The target is a recombinase family protein from Mycobacterium, possibly a single domain of it. Its binding site combines a largely hydrophobic surface, formed by a short strand and neighboring helices and loops, with an arginine-bearing helix end.

Target sequence: MAQKQAASEPMQPLMFGYTRVSTDEQVNGYGLDAQRDTIDSQANRRGWTVEHFADEGVSGKAIGPQLQEVLQLLASGQGDGLVVAKLDRLSRSIVNASNIIESAQAQGWSLVILDLGVGASRGVV

Starting binder sequence: SSEEELKEFQRYYRREYRELQEKQQRLILEFLRLMAENPDDEEEQEKIYEKYRRKFQEYFDEMDELYDEYEEFMKEFEEQQQ

The two are predicted to dock like this:
């Protein structure tokens, strides 16, 4: 939070929305649009500004290039948080996911995983 | 004064927001650790998921309540500036 500390962090946070599909998910019709729509819906509810980043054809076992860019932006204080629709969109590696969460704690930005809470009681199927 | 009231609310809001974020981050790490300890036990993984889904819902409910406080404060603050 170093550069956006004073006035606006909680009032209009800048969140980076991250979406990802593997090559198989692209062929099977899983869409980045559905993930993006979920993130946008939550952003509207909470007053977030969102910039979207997407990795296509990336399995989630390694950190994709767009996620790497988002993490660099957050580390340099150029955003307030990262939003993903589900944990496995962030990473399919528990080690990588844990490292990302620990970085958020150390660097002072928010990580939001919508499937773990928001959809269970309000947007649940 | 109005400026002092705004600054006091901003300090309160930032403190509460940070505390909630720190709580959620600890919950995510706990969840990941428990899932990693039970990699082949689907029944246990379902129990862990259900337990932590409720905890995360509590977190998001608290975040919604905090944002409602912000909206109420700003509505009243802006009306006082007219």

The 82-residue minibinder meets the site with two helices. Helix 1 lays I28, L29, F31, L32 and A36 against the surface around target L87, I94 and I101, while helix 2 reaches target L116, R45 and R46. All structures and binding effects are computed, not measured, and may be mistaken. Each mutant is made from and compared with the template, the best design so far.

## Mutant 1

Y52N with Y70L leaves predicted binding about the same. Position 52 still only grazes target L116, and leucine takes over the tyrosine's packing against target M11, suggesting that neither ring is essential. The template stays.

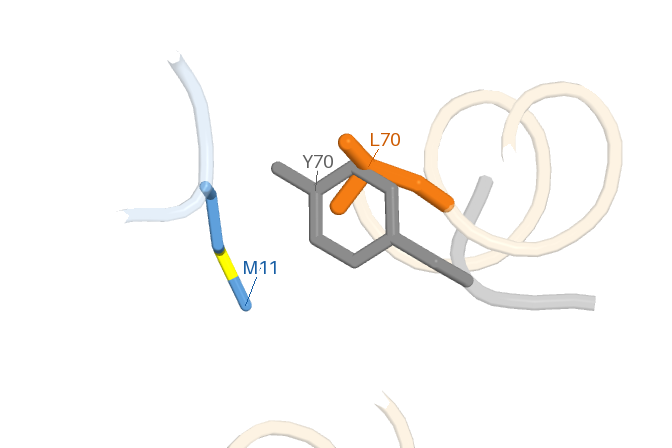
Y70L beside target M11, with the old side chain gray, the new one orange and target residues blue. Each close-up shows one of several predicted models, with close polar atoms joined by dashes; the text goes by what most predictions agree on, which may be fewer bonds.

## Mutant 2

F60V is computed to be neutral and is not kept. The phenylalanine rests on target R46, V112 and G117, whereas valine, in a shifted pose, meets target A120 and S121. Binder D64 loses its salt bridges, perhaps offset by new packing on target V118.

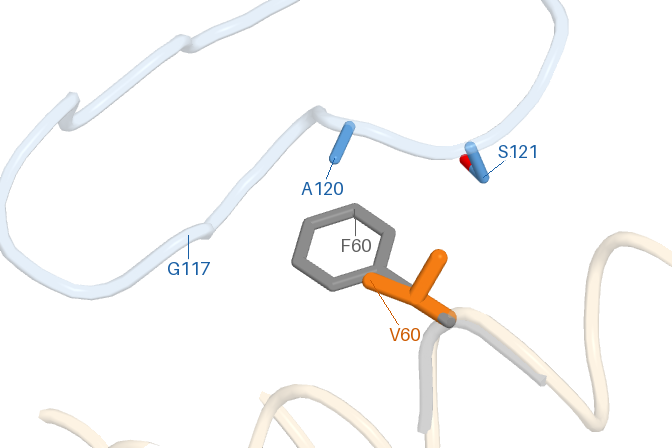
F60V near target G117, A120 and S121, with the old binder laid onto the new pose.

## Mutant 3

L32Y with Y70I has no appreciable predicted effect. As the binder shifts, Y32 retains target L87, adds target I94, A97 and V124, and hydrogen-bonds to the target S91 backbone, while I70 scarcely reaches target M11. The added contacts bring no net advantage, and the template stands.

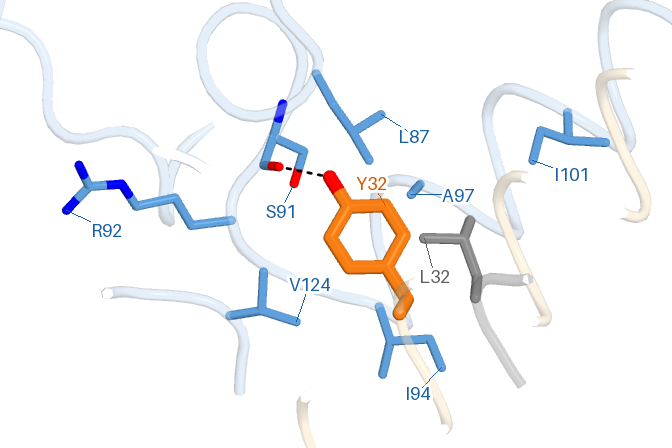
L32Y among target L87, S91, I94, A97 and V124.

## Mutant 4

Pairing F60V with Y70W is neutral in the calculation. The pose moves, placing V60 on target S121 and W70 on target A7 instead of M11. Packing on target V118 again appears, but binder I28 leaves target I113. Neither mutation is retained.

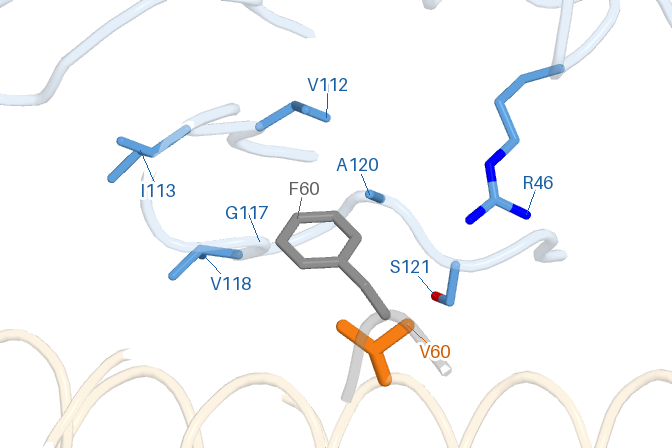
F60V with target R46, V112, G117, V118 and S121.

## Mutant 5

Q24R with Y52R is strongly disfavored by the calculation and is discarded. Originally, Q24 lightly touches target L111 to I113, and Y52 brushes target L116. The mutant cannot be placed reliably, so contacts offer no explanation, although long, charged side chains may suit these hydrophobic surroundings poorly.

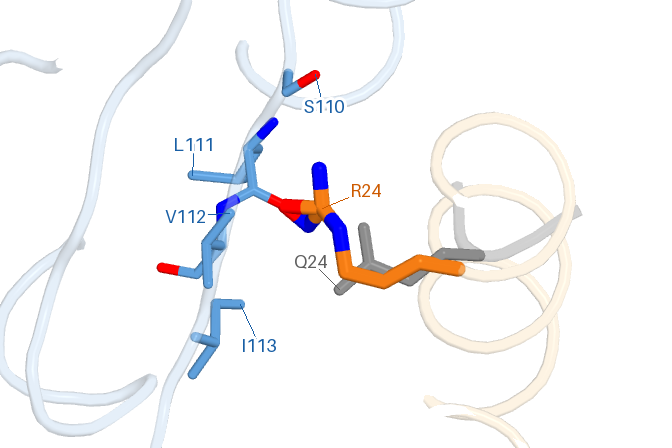
Q24R beside target S110, L111, V112 and I113.

## Mutant 6

With Y70R, the modelled interface improves. Arginine preserves the packing against target M11 and adds a hydrogen bond to its backbone, plausibly because it combines an aliphatic stem with a donor tip. Binder Y49 also gains a bond to the target G117 backbone. This mutant becomes the template.

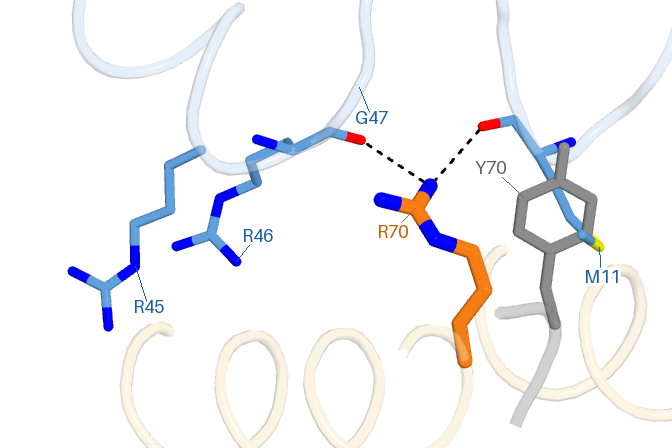
Y70R with target M11, R45, R46 and G47.

## Mutant 7

The combination of Q10K, M63E and Y67V is predicted to bind better and is carried forward. M63 hardly reaches target R46, whereas E63 forms a salt bridge with it. In the shifted pose, V67 still lies against target R45 and R46, without the tyrosine's backbone hydrogen bond, and position 10 leaves target M11. Binder Y17 gains a hydrogen bond to target R46. Charge pairing probably helps, but this mutant does not separate the contributions.

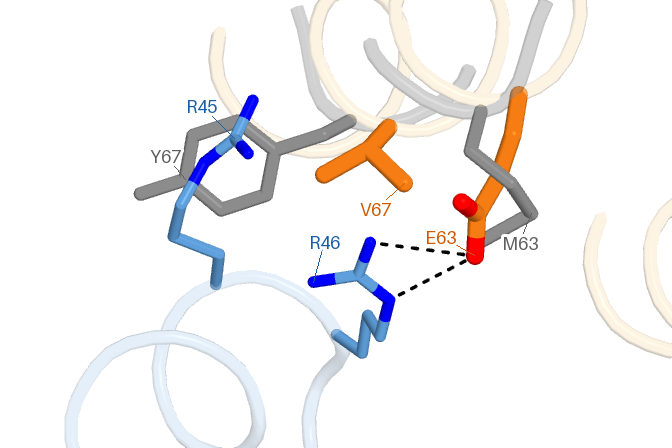
Y67V and M63E beside target R45 and R46, with the old binder laid onto the new pose.

## Mutant 8

For Q21L with F60V, the predicted effect is positive, and both enter the template. L21 stays against target S110 but gives up glutamine's hydrogen bonds, while binder Q24 takes over bonding to the target L111 backbone. V60 largely loses the packing F60 now makes on target L114 and D115. The earlier neutrality of F60V hints that Q21L matters more, though the background has changed.

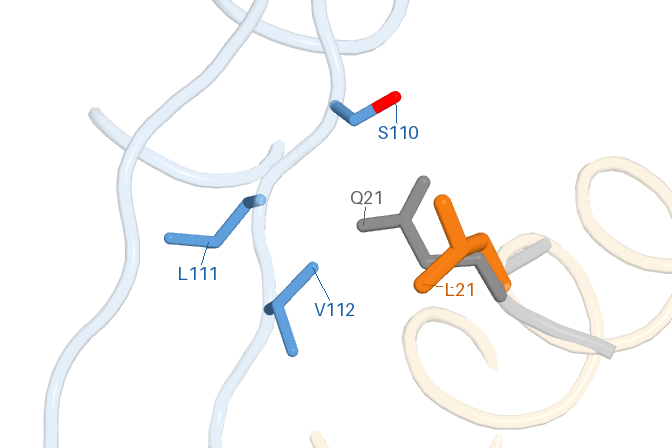
Q21L against target S110, L111 and V112.

## Mutant 9

Y17Q, D68K and R70F together are computed to be unfavorable and are dropped. Q17 keeps contact with target W48 and adds a hydrogen bond to it. However, K68 forfeits the salt bridge to target R45, and F70 cannot reproduce arginine's bonds to the target R45 and R46 backbone. These polar losses probably outweigh the gains.

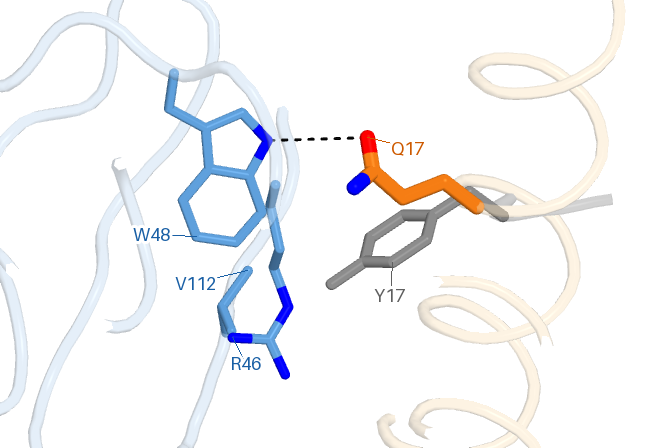
Y17Q near target R46, W48 and V112.

## Mutant 10

K10Y with Q25E is favored by the calculation and becomes the template. Y10 has no persistent target contact, and E25, like the glutamine, touches target I101 and hydrogen-bonds to target Q105, so local contacts explain little. The benefit may come from a shifted pose that brings binder Y13 to the target R46 backbone, binder I28 to target L116 and binder M35 to target V125.

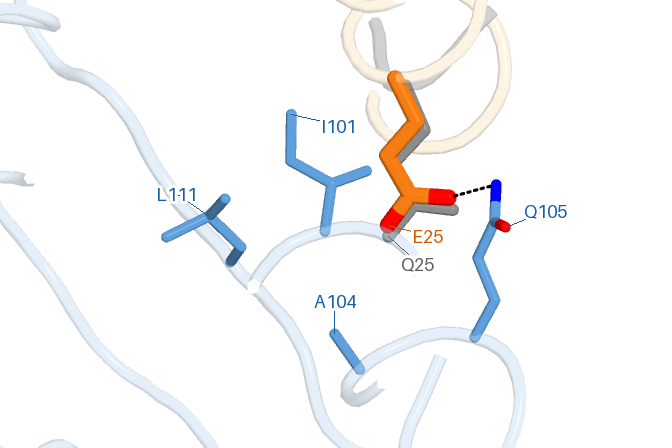
Q25E with target I101, A104, Q105 and L111.

## Mutant 11

R53N makes little difference to predicted binding and is not adopted. Asparagine sits against target V118 as arginine does, suggesting that this contact needs no positive charge.

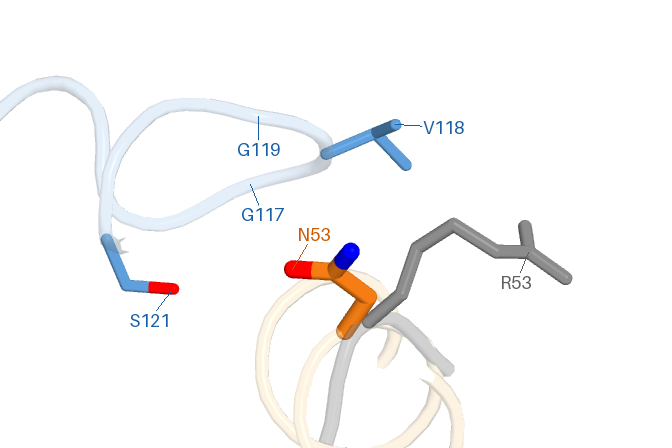
R53N beside target G117, V118, G119 and S121.

## Mutant 12

With L32F and R53Q, the modelled interface deteriorates sharply, so the template stays. F32 keeps target I94 and A97 and adds target L87, while Q53 only skims target V118. The pose shifts, taking binder I28 off target L87 and I113 and breaking the bond from binder Q24 to target L111. The ring may displace I28, but tyrosine was tolerated at position 32 earlier, and neither mutation is tested alone.

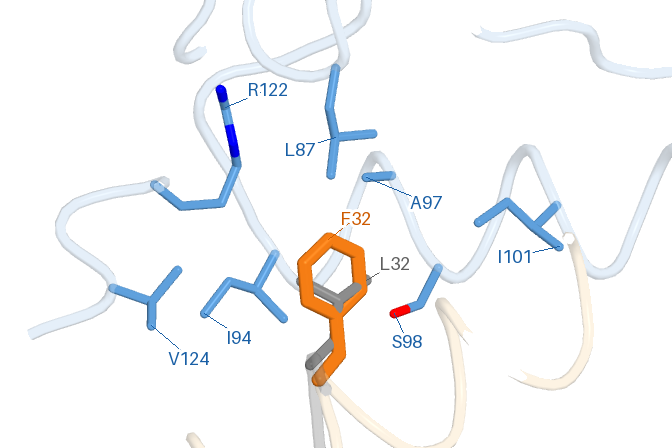
L32F among target L87, I94, A97, I101 and V124.

## Mutant 13

A36R with R53Y is predicted to bind far worse and is rejected. Alanine fits against target I94, whereas arginine makes only glancing contact there. Y53 loses target V118, and binder I28 loses target I113. Either substitution could be responsible, possibly through a poor fit of the new side chain.

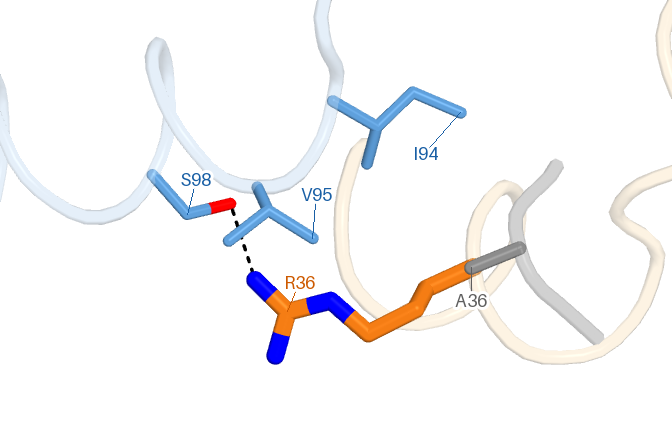
A36R near target I94, V95 and S98.

## Mutant 14

The reversion V67Y has a large negative predicted effect, and valine stays. Valine contacts both target R45 and R46, but tyrosine reaches only the former. Binder Y13 and Y17 also lose contacts with target R46 and W48, respectively. In this template, the larger ring may keep the helices from settling around the arginines.

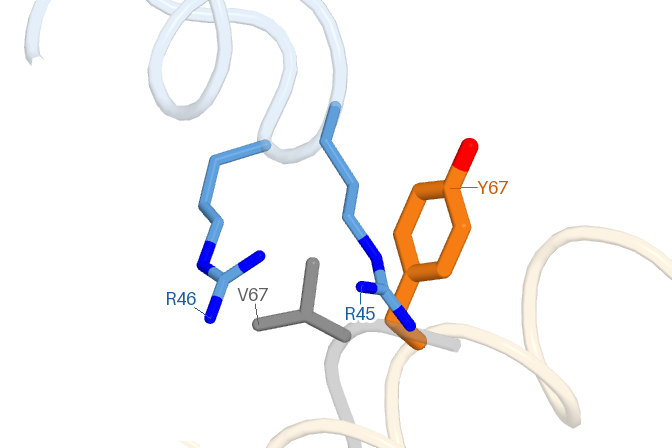
V67Y beside target R45 and R46.

## Mutant 15

Y17L with R53M is computed to be about as good as the template, which is retained. L17 still touches target W48 but cannot hydrogen-bond to target R46, and position 53 moves from target V118 to L116. Binder Q24 and E25 also lose hydrogen bonds; the contacts do not explain why this is tolerated.

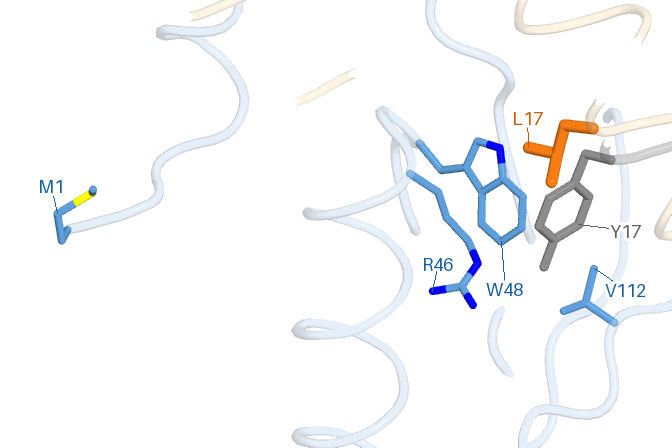
Y17L with target R46, W48 and V112.

## Mutant 16

F31A, Y49F and E63L are jointly disfavored by the calculation and are not kept. A31 loses target S121, and L63 loses the salt bridge to target R46. Lacking the hydroxyl, F49 gives up the bond to the target R122 backbone and lies along target L116 to G119 in an altered pose. Any of these losses could contribute.

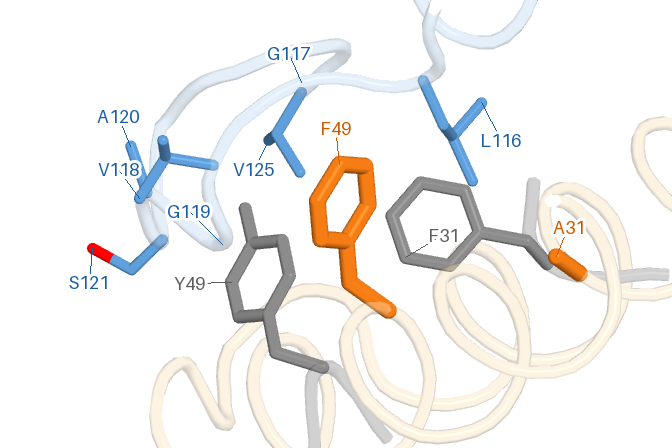
Y49F and F31A near target L116 to S121 and V125.

## Final design

Mutant 10 is the best overall and is predicted to bind far better than the start, with a confidently modelled interface. It carries Q10Y (by way of lysine), Q21L, Q25E, F60V, M63E, Y67V and Y70R.

Final binder sequence: SSEEELKEFYRYYRREYRELLEKQERLILEFLRLMAENPDDEEEQEKIYEKYRRKFQEYVDEEDELVDEREEFMKEFEEQQQ

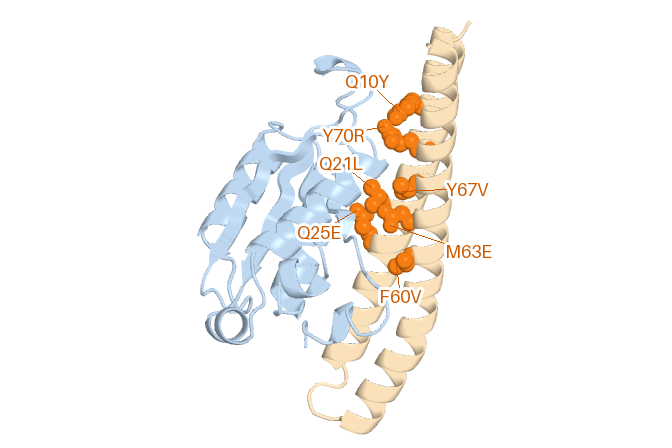
The final complex, with the target pale blue, the binder pale orange and side chains that differ from the start as orange spheres.

The predictions favor a mainly aliphatic face on helix 1, with binder L21, I28, L29, L32 and a small A36 covering target L87, I94, I101, V112 and I113. Alongside, binder Q24 hydrogen-bonds to the target strand backbone, and binder E25 to target Q105. On helix 2, F56, Y59 and V60 cover target L116, and binder Y49 bonds to the target R122 backbone.

Around target R45 and R46, the calculations favor acidic side chains at binder positions 63, 64, 68 and 71, a compact valine at 67 and an arginine at 70 that donates to the target backbone. The last two choices have the clearest support from single mutations. Binder positions 53 and 60 tolerate some variation.

The predictions argue against restoring tyrosine at 67. They also disfavor, though only through combined mutations, arginines at 24 and 52, L32F with R53Q, A36R with R53Y, and removal of the acids at 63 or 68.